Student: The target is xyloglucan-specific endo-beta-1,4-glucanase A from Emericella nidulans.

Target sequence: ATITRRADFCGQWDTATAGNFIVYNNLWGQDNADSGSQCTGVDSANGNSVSWHTTWSWSGGSSSVKSYANAAYQFTATQLSSLSSIPSTWEWQYSTTDVVANVAYDLFTSSSIGGDSEYEIMIWLAALGGAGPISSTGSSIATVTLGGVTWNLYSGPNGSMQVYSFVASSTTESFSADLMDFINYLVENQGLSNSQYLTHVQAGTEPFTGSDATLTVSSYSVSVS

Starting minibinder: LDFLALYFSYANRPGLTEEQRRTLSEFLDRFERIQRDFEEAGGGEEARETFNHRLRILMQNMRDFMDRLNRRYR

Computed backbone of the complex, before any changes:
Amino acid sequence: ATITRRADFCGQWDTATAGNFIVYNNLWGQDNADSGSQCTGVDSANGNSVSWHTTWSWSGGSSSVKSYANAAYQFTATQLSSLSSIPSTWEWQYSTTDVVANVAYDLFTSSSIGGDSEYEIMIWLAALGGAGPISSTGSSIATVTLGGVTWNLYSGPNGSMQVYSFVASSTTESFSADLMDFINYLVENQGLSNSQYLTHVQAGTEPFTGSDATLTVSSYSVSVS
Amino acid sequence: LDFLALYFSYANRPGLTEEQRRTLSEFLDRFERIQRDFEEAGGGEEARETFNHRLRILMQNMRDFMDRLNRRYR
Repeated sequence: ATITRRADFCGQWDTATAGNFIVYNNLWGQDNADSGSQCTGVDSANGNSVSWHTTWSWSGGSSSVKSYANAAYQFTATQLSSLSSIPSTWEWQYSTTDVVANVAYDLFTSSSIGGDSEYEIMIWLAALGGAGPISSTGSSIATVTLGGVTWNLYSGPNGSMQVYSFVASSTTESFSADLMDFINYLVENQGLSNSQYLTHVQAGTEPFTGSDATLTVSSYSVSVS
Repeated sequence: LDFLALYFSYANRPGLTEEQRRTLSEFLDRFERIQRDFEEAGGGEEARETFNHRLRILMQNMRDFMDRLNRRYR
């Protein structure tokens, strides 16, 4: 056990700083629920590695996300053409799979540092209970193998943002890859401009519905260079 | 002030629901509290660092809220 164990935080916008991460409760969609709650906590942190957890219950609004509890890596926004690699490892477990939720990276880019996000790149390690990504057609637009995993790629809008979601063909609880491979695929094959700036790298869970569910992230590491 | 410029750029967007406007106004209320806390702290490097940290997080929460509005899956 570490002496840095902290109390969980349950407020809609509560956070905790952990190494080079800010861990967010981020209950941005809680008004979509009939009822529910969520509390998040940091278990340990060391530089570019963090362990953390989130426990939630959400009822109602079955097609709507209630939150995105996540670990957000703190880095200086960097143009994609200048990036060399984004090595990452993620070990996680849900206490139950009788939920509707994902476990996903969420990356954002913009043509202007500080401007509105223009692209969102999601990498779903799990799609539990029939959770599905934003999709213009309802069908994947490609199947690709990256990081030793087969992904179904989806594309669709979120407001003015273009969203690309790589959804693992099977639940992946232990993952290690260079996330730049996903970005490079989109640059080469889907028209993402490498003049965009990578502004955010987040890893967490989007719950739709479920009761007394805990995501435990035993290890998450990432760096951007 | 970078916060106020960002806030008004979001508050002036069309199509916000009343609940979304309420949430957005709560960010302004939090900004005012952060300002008051800074003024009451009496200055110094530690107070400025706390202010900057709280402000960065507030602005990220506001941006994240706006980026995720209207998100619908399947």

Tutor: All structures here, and all verdicts on whether binding rises, falls or holds, are computed rather than measured.

Student: What does p.Asn61Trp + p.Phe65Met + p.Arg68Met do to the binder?

Tutor: It brings a large predicted loss. In the starting design, our template, these helix 3 residues all meet the target: Asn61 and Phe65 lie against its Trp13, while Arg68 forms salt bridges with its Asp106 and Glu206. The mutant cannot be placed reliably, so its contacts are unknown.

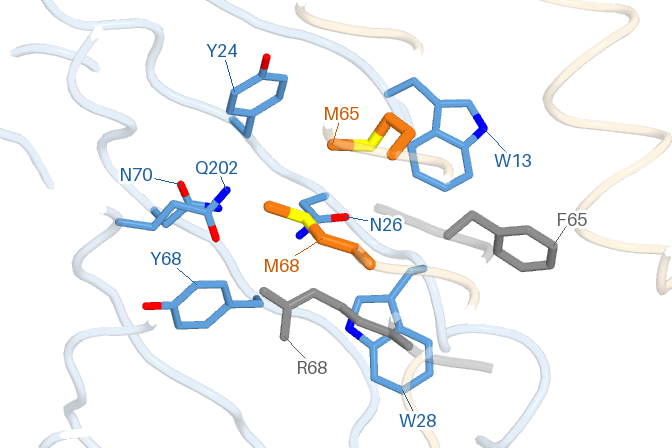
Binder p.Arg68Met and p.Phe65Met, with old side chains gray, new ones orange, and target residues including Trp13 and Trp28 blue. In every panel, a dashed line is a polar contact in that particular model; the description keeps to bonds found in a majority of the models.

Student: And p.Gln60Asp + p.Asp67Asn + p.Arg74Gln?

Tutor: Computed binding is about unchanged, so the template stays. Asp60 keeps the hydrogen bond to target His200. Asn67 trades target Ser117 for Met161, and the binder's last residue moves from target Gly130 and Gly132 to Ser135. These exchanges may balance out.

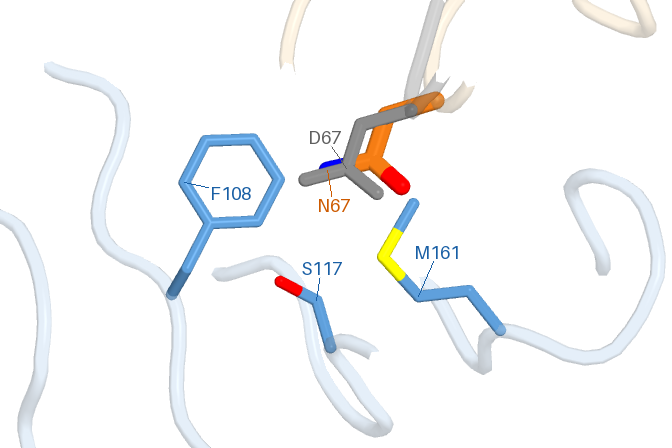
Binder p.Asp67Asn beside target Phe108, Ser117 and Met161.

Student: What about p.Ala5Glu + p.Met59Lys + p.Arg63Lys?

Tutor: This mutant ranks far higher and becomes the template. Arg63 only grazed target His200; Lys63 rests against it and hydrogen-bonds to target Ser117. Elsewhere, binder Arg22 gains a salt bridge to target Asp31. Positions 5 and 59 make no lasting contact before or after, but no single mutation can take the credit.

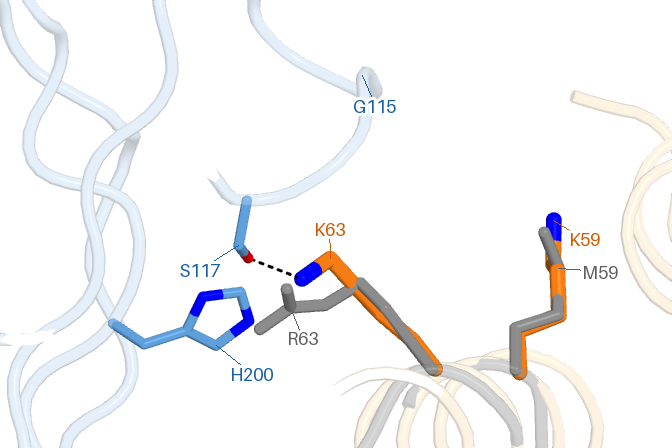
Binder p.Arg63Lys and p.Met59Lys with target Gly115, Ser117 and His200.

Student: How does p.Lys63Leu + p.Asp67Phe + p.Tyr73Trp fare?

Tutor: Computed binding drops sharply, and the binder shifts. Neither Leu63 nor Phe67 has a side chain able to hydrogen-bond to target Ser117. In the binder's tail, Tyr73 bonded to target Glu206 amid Trp124 and Phe208, whereas Trp73 lies by target Gly132 and Pro133.

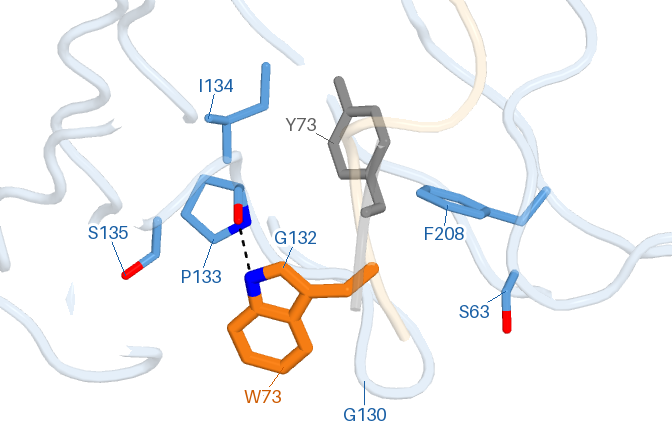
Binder p.Tyr73Trp with target Gly132, Pro133 and Phe208.

Student: And p.Phe27Trp + p.Lys63Leu + p.Arg71Leu?

Tutor: It ranks far lower, with no dependable bound structure. In the template, Phe27 touches target Trp13, Lys63 bonds to target Ser117, and Arg71 pairs with target Glu120 and Glu206. Leucine cannot complement those acids, which may contribute.

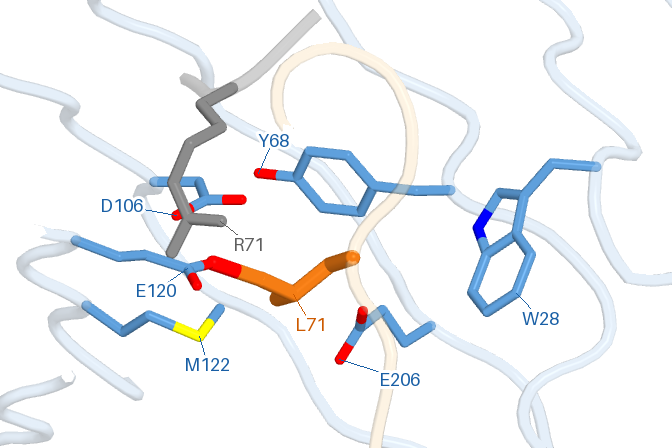
Binder p.Arg71Leu near target Glu120 and Glu206, with the old binder overlaid on the new pose.

Student: What happens with p.Glu19Asn + p.Thr23Tyr + p.Tyr73Trp?

Tutor: The predicted loss is large. Asn19 removes a like charge near target Asp31, and Tyr23 adds hydrogen bonds to target Gln30 and Asp31. Trp73 finds new neighbours but again loses target Trp124 and Glu206, suggesting that tyrosine's ring and hydroxyl suit that site better.

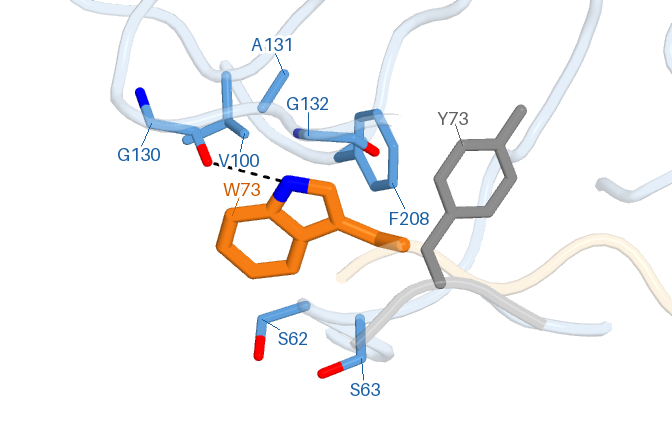
Binder p.Tyr73Trp among target Ser63, Val100, Gly130 and Phe208.

Student: What of p.Phe27Leu + p.Asp67Trp + p.Arg68Val?

Tutor: Computed binding goes far down, and the mutant's placement is uncertain. It removes a ring from beside target Trp13, an acid bonded to target Ser117, and the charge facing target Asp106 and Glu206. Any of these could matter.

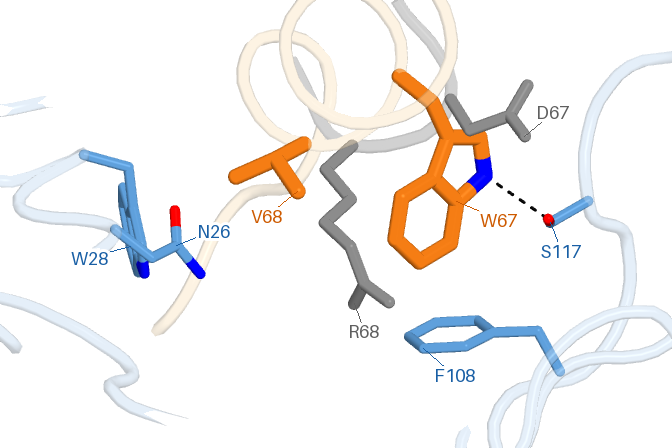
Binder p.Arg68Val and p.Asp67Trp near target Trp28 and Phe108, with the old binder superimposed on the new pose.

Student: And p.His53Leu + p.Arg56Trp + p.Arg68Leu?

Tutor: This also ranks far lower, without a trustworthy pose. His53 only brushed target Thr17, and Arg56 bonded to target Gln74. Arg68 is a recurring suspect: leucine might mimic its packing against target Trp28 and Tyr68, but not its salt bridges.

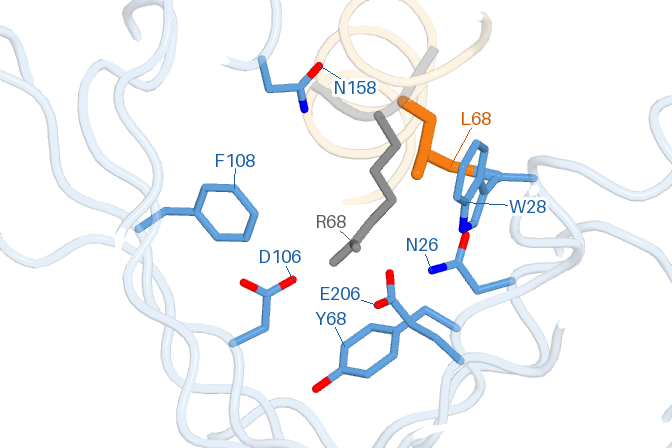
Binder p.Arg68Leu with target Trp28, Tyr68, Asp106 and Glu206.

Student: How about p.Lys59Met + p.Asn61Gln + p.Asp67Asn?

Tutor: It ranks level with the template, which stays. Gln61 retains the hydrogen bond to the backbone of target Trp13, and Asn67 retains those to target Ser117 and Asn158, so this position seems not to need a charge. Residue 59 still has no stable partner.

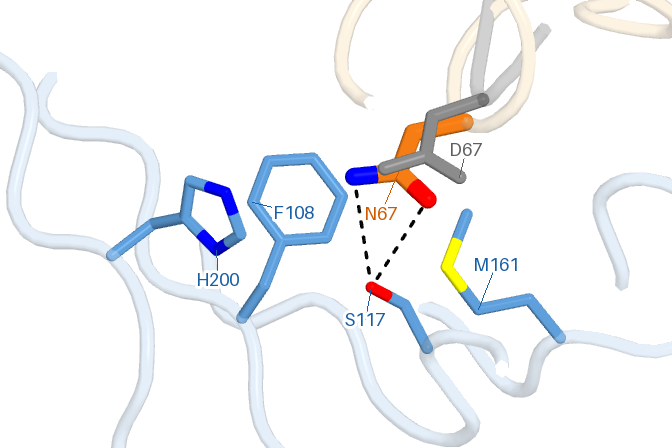
Binder p.Asp67Asn with target Phe108, Ser117 and His200.

Student: And p.Arg30Met + p.His53Asp + p.Asp67Asn?

Tutor: That gives a large predicted loss. Met30 still lies against target Trp13, and Asn67 keeps its hydrogen bonds. Asp53 loses a faint contact with target Thr17, and binder Arg22 loses its bridge to target Asp31. That bridge also vanishes in the previous mutant, so the contacts leave this drop unexplained.

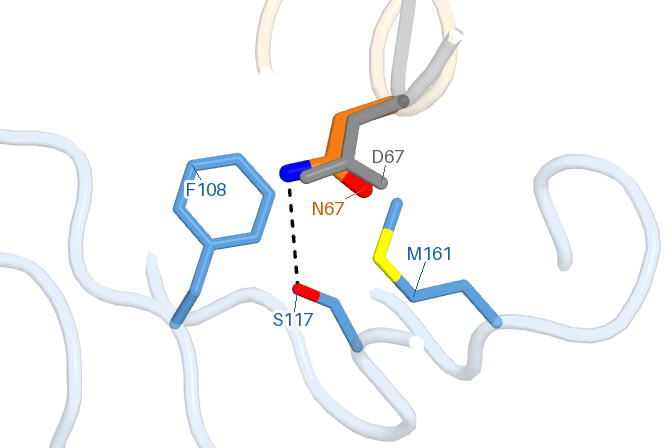
Binder p.Asp67Asn near target Phe108, Ser117 and Met161.

Student: What does p.Asn61Gln + p.Lys63Arg + p.Met66Phe do?

Tutor: Computed binding holds about steady, and the template is kept. Gln61 preserves the contacts with target Trp13 and Tyr24. Arg63 bonds to the backbone of target Gly114 and Gly115 instead of Ser117, perhaps an even trade. Neither residue at 66 engages the target.

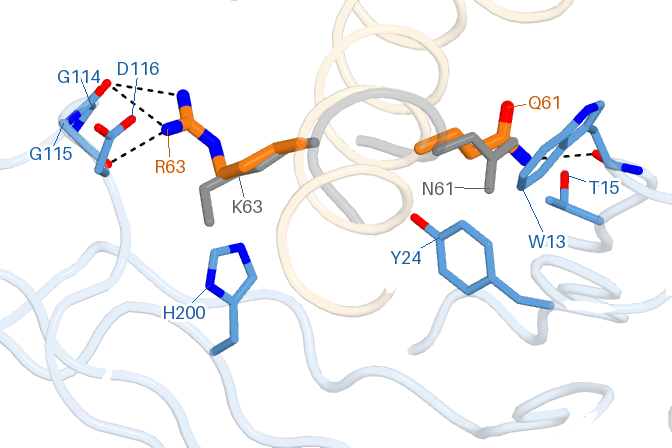
Binder p.Asn61Gln and p.Lys63Arg with target Trp13, Tyr24, Gly114 and Gly115.

Student: And p.Asn61Gln + p.Asn70Gly + p.Arg74Gln?

Tutor: A predicted gain makes this the template. Arg74 had no stable contact, whereas binder Gln74 forms backbone hydrogen bonds with target Gly132 and Pro133. Gln61 keeps its partners, and Gly70 just skims target Asn158. Glycine's flexibility may help the tail settle, since the other two mutations also occur in mutants that rank level.

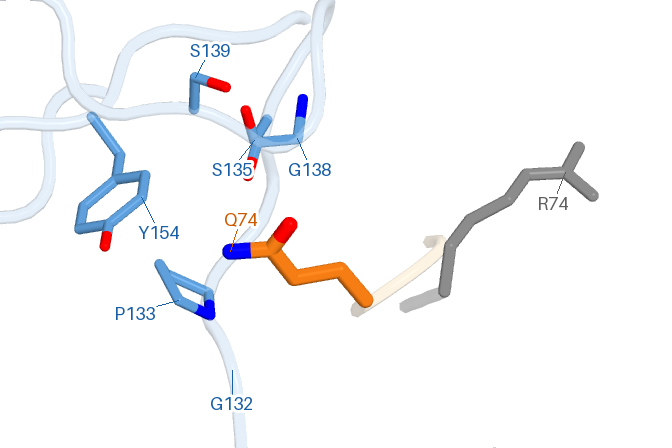
Binder p.Arg74Gln beside target Gly132, Pro133, Ser135 and Gly138.

Student: What about p.Glu19Ser + p.Lys63Arg + p.Asp67Asn?

Tutor: The ranking hardly moves, so none is carried forward. Ser19 replaces a like-charge encounter with a hydrogen bond to target Asp31. Arg63 switches from target Gly115 and Ser117 to Gly114, while Asn67 keeps the aspartate's partners.

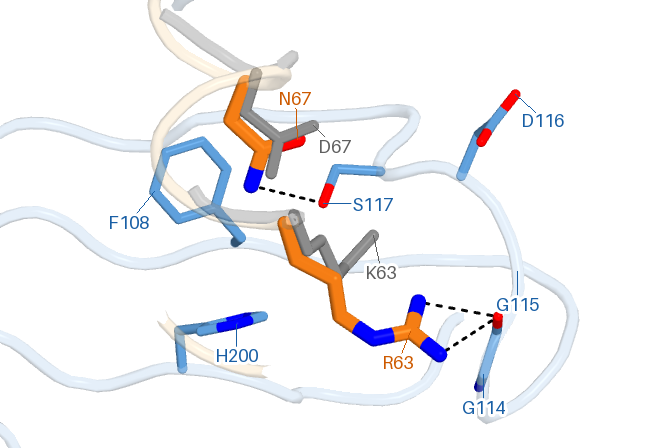
Binder p.Asp67Asn and p.Lys63Arg with target Phe108, Gly114 and Ser117.

Student: And p.Glu19Thr + p.Asp64Gly + p.Arg72Glu?

Tutor: There is no clear predicted change, and the template stands. Thr19 touches target Asp31 without the like charge, and residue 72 still only grazes target Ile134. Gly64 gives up the bond to target Asn26, and binder Arg68 loses its bridge to target Glu206, so those contacts appear dispensable or compensated.

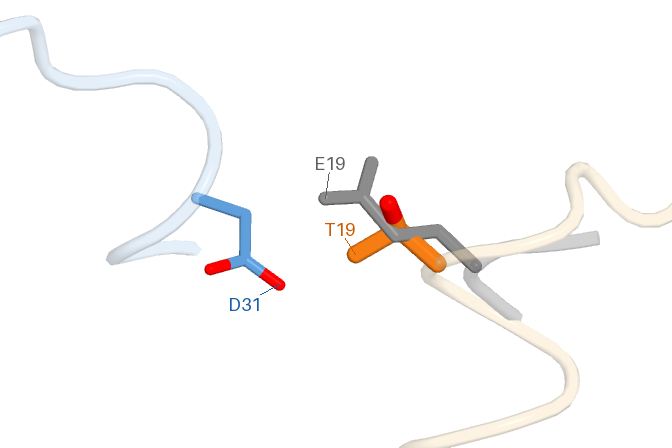
Binder p.Glu19Thr beside target Asp31.

Student: How does p.Arg13Asn + p.Phe65Val + p.Arg68Leu compare?

Tutor: It ranks far lower and yields no reliable complex. It removes Arg13's charge opposite target Asp116, the ring at 65 beside target Trp13, and Arg68. Every replacement of Arg68 comes with a large predicted loss, though always alongside other mutations.

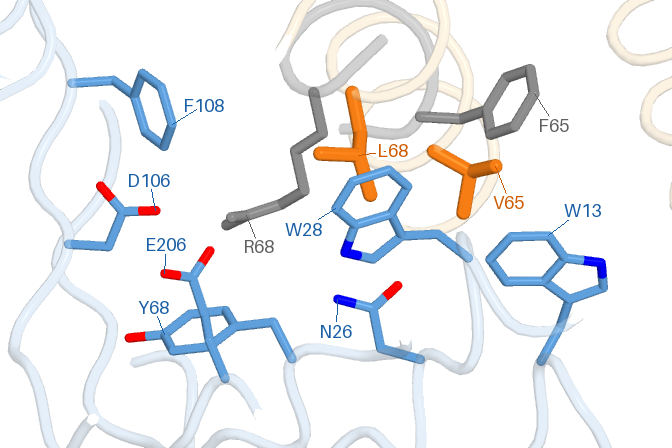
Binder p.Arg68Leu and p.Phe65Val with target Trp13, Trp28, Asp106 and Glu206.

Student: And p.Asp67Asn + p.Gly70Asn + p.Arg72Asn?

Tutor: Computed binding goes down. Asn67 keeps its hydrogen bonds, and positions 70 and 72 remain marginal contacts. Binder Arg30 and Gln61 lose packing against target Trp13. Removing glycine may restrict the tail, but the contacts at the mutated positions explain little.

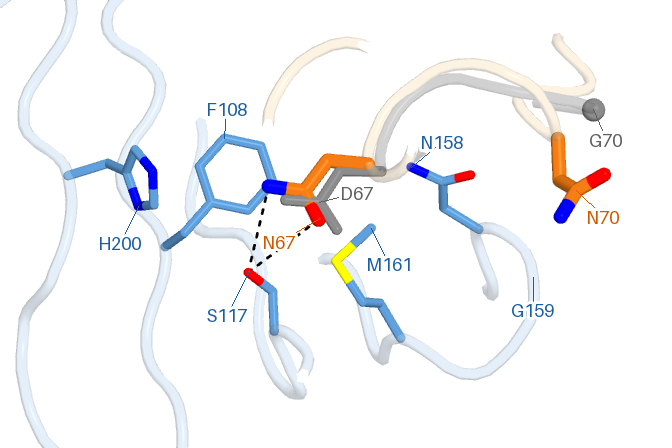
Binder p.Asp67Asn and p.Gly70Asn with target Ser117, Asn158 and Gly159.

Student: What of p.Glu19Ser + p.Arg56Tyr + p.Leu69Lys?

Tutor: Computed binding goes up, and this becomes the template. Arg56 had no steady partner, while Tyr56 lies against target Ile22 and hydrogen-bonds to target Gln74. Ser19 bonds to target Asp31, and Lys69 loses a backbone bond to target Asn158. Tyrosine's mix of packing and polarity plausibly helps, though no mutant isolates it.

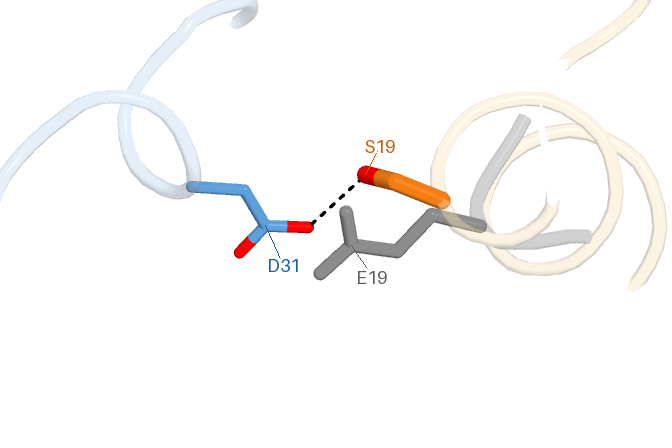
Binder p.Glu19Ser beside target Asp31.

Student: And p.Ser25Glu + p.Gln35Glu + p.Arg48Leu?

Tutor: It ranks about the same, leaving the template in place. These helical positions have no lasting target contact in either form. Binder Arg22 loses its bridge to target Asp31 at no evident cost.

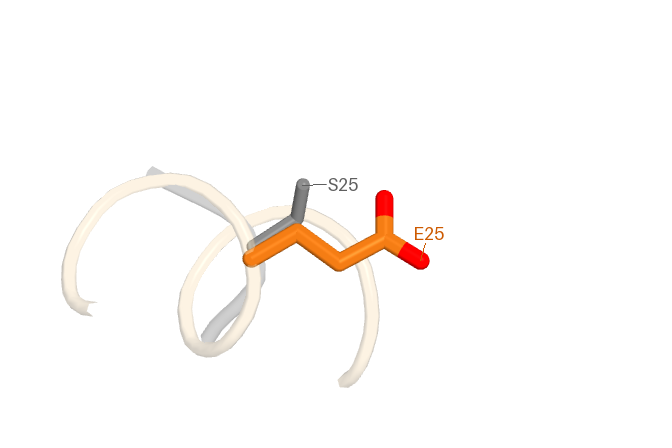
Binder p.Ser25Glu, with no target residue near enough to draw.

Student: Which design is best overall?

Tutor: The current template, which ranks far higher than the start. It carries p.Ala5Glu + p.Glu19Ser + p.Arg56Tyr + p.Met59Lys + p.Asn61Gln + p.Arg63Lys + p.Leu69Lys + p.Asn70Gly + p.Arg74Gln, and its interface is predicted with confidence.

Its sequence: LDFLELYFSYANRPGLTESQRRTLSEFLDRFERIQRDFEEAGGGEEARETFNHRLYILKQQMKDFMDRKGRRYQ

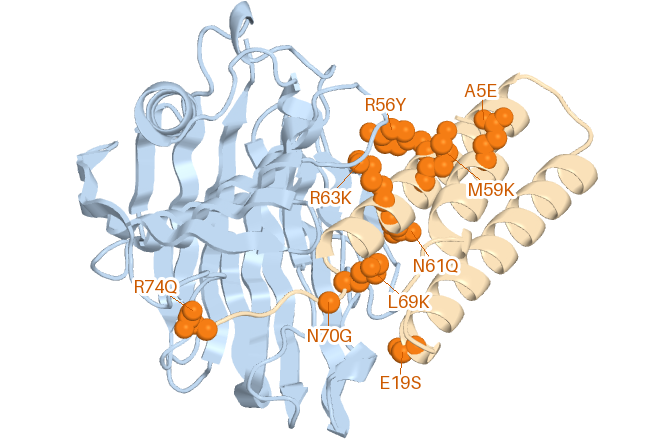
The final complex, with the target pale blue, the binder pale orange and side chains that differ from the start as orange spheres.

Student: So what does this target want from a binder?

Tutor: The predictions favor an interface built on helix 3 and the tail, though grouped mutations make each assignment an inference. Arg68 and Arg71 lay long, positive side chains against target Trp28 and reach the target acids Asp106, Glu120 and Glu206. Tyr73 offers a ring to target Trp124 and Phe208 and a hydrogen bond to Glu206. From helix 2, Phe27 and Arg30 cover target Trp13.

Around these, they favor an amide at 61 for the backbone of target Trp13, lysine or arginine at 63, and aspartate or asparagine at 67 for target Ser117. Ser19, Tyr56, Gly70 and Gln74 in the binder accompany predicted gains. The things to avoid are hydrophobic replacements at 63, 67, 68 and 71, and tryptophan at 73.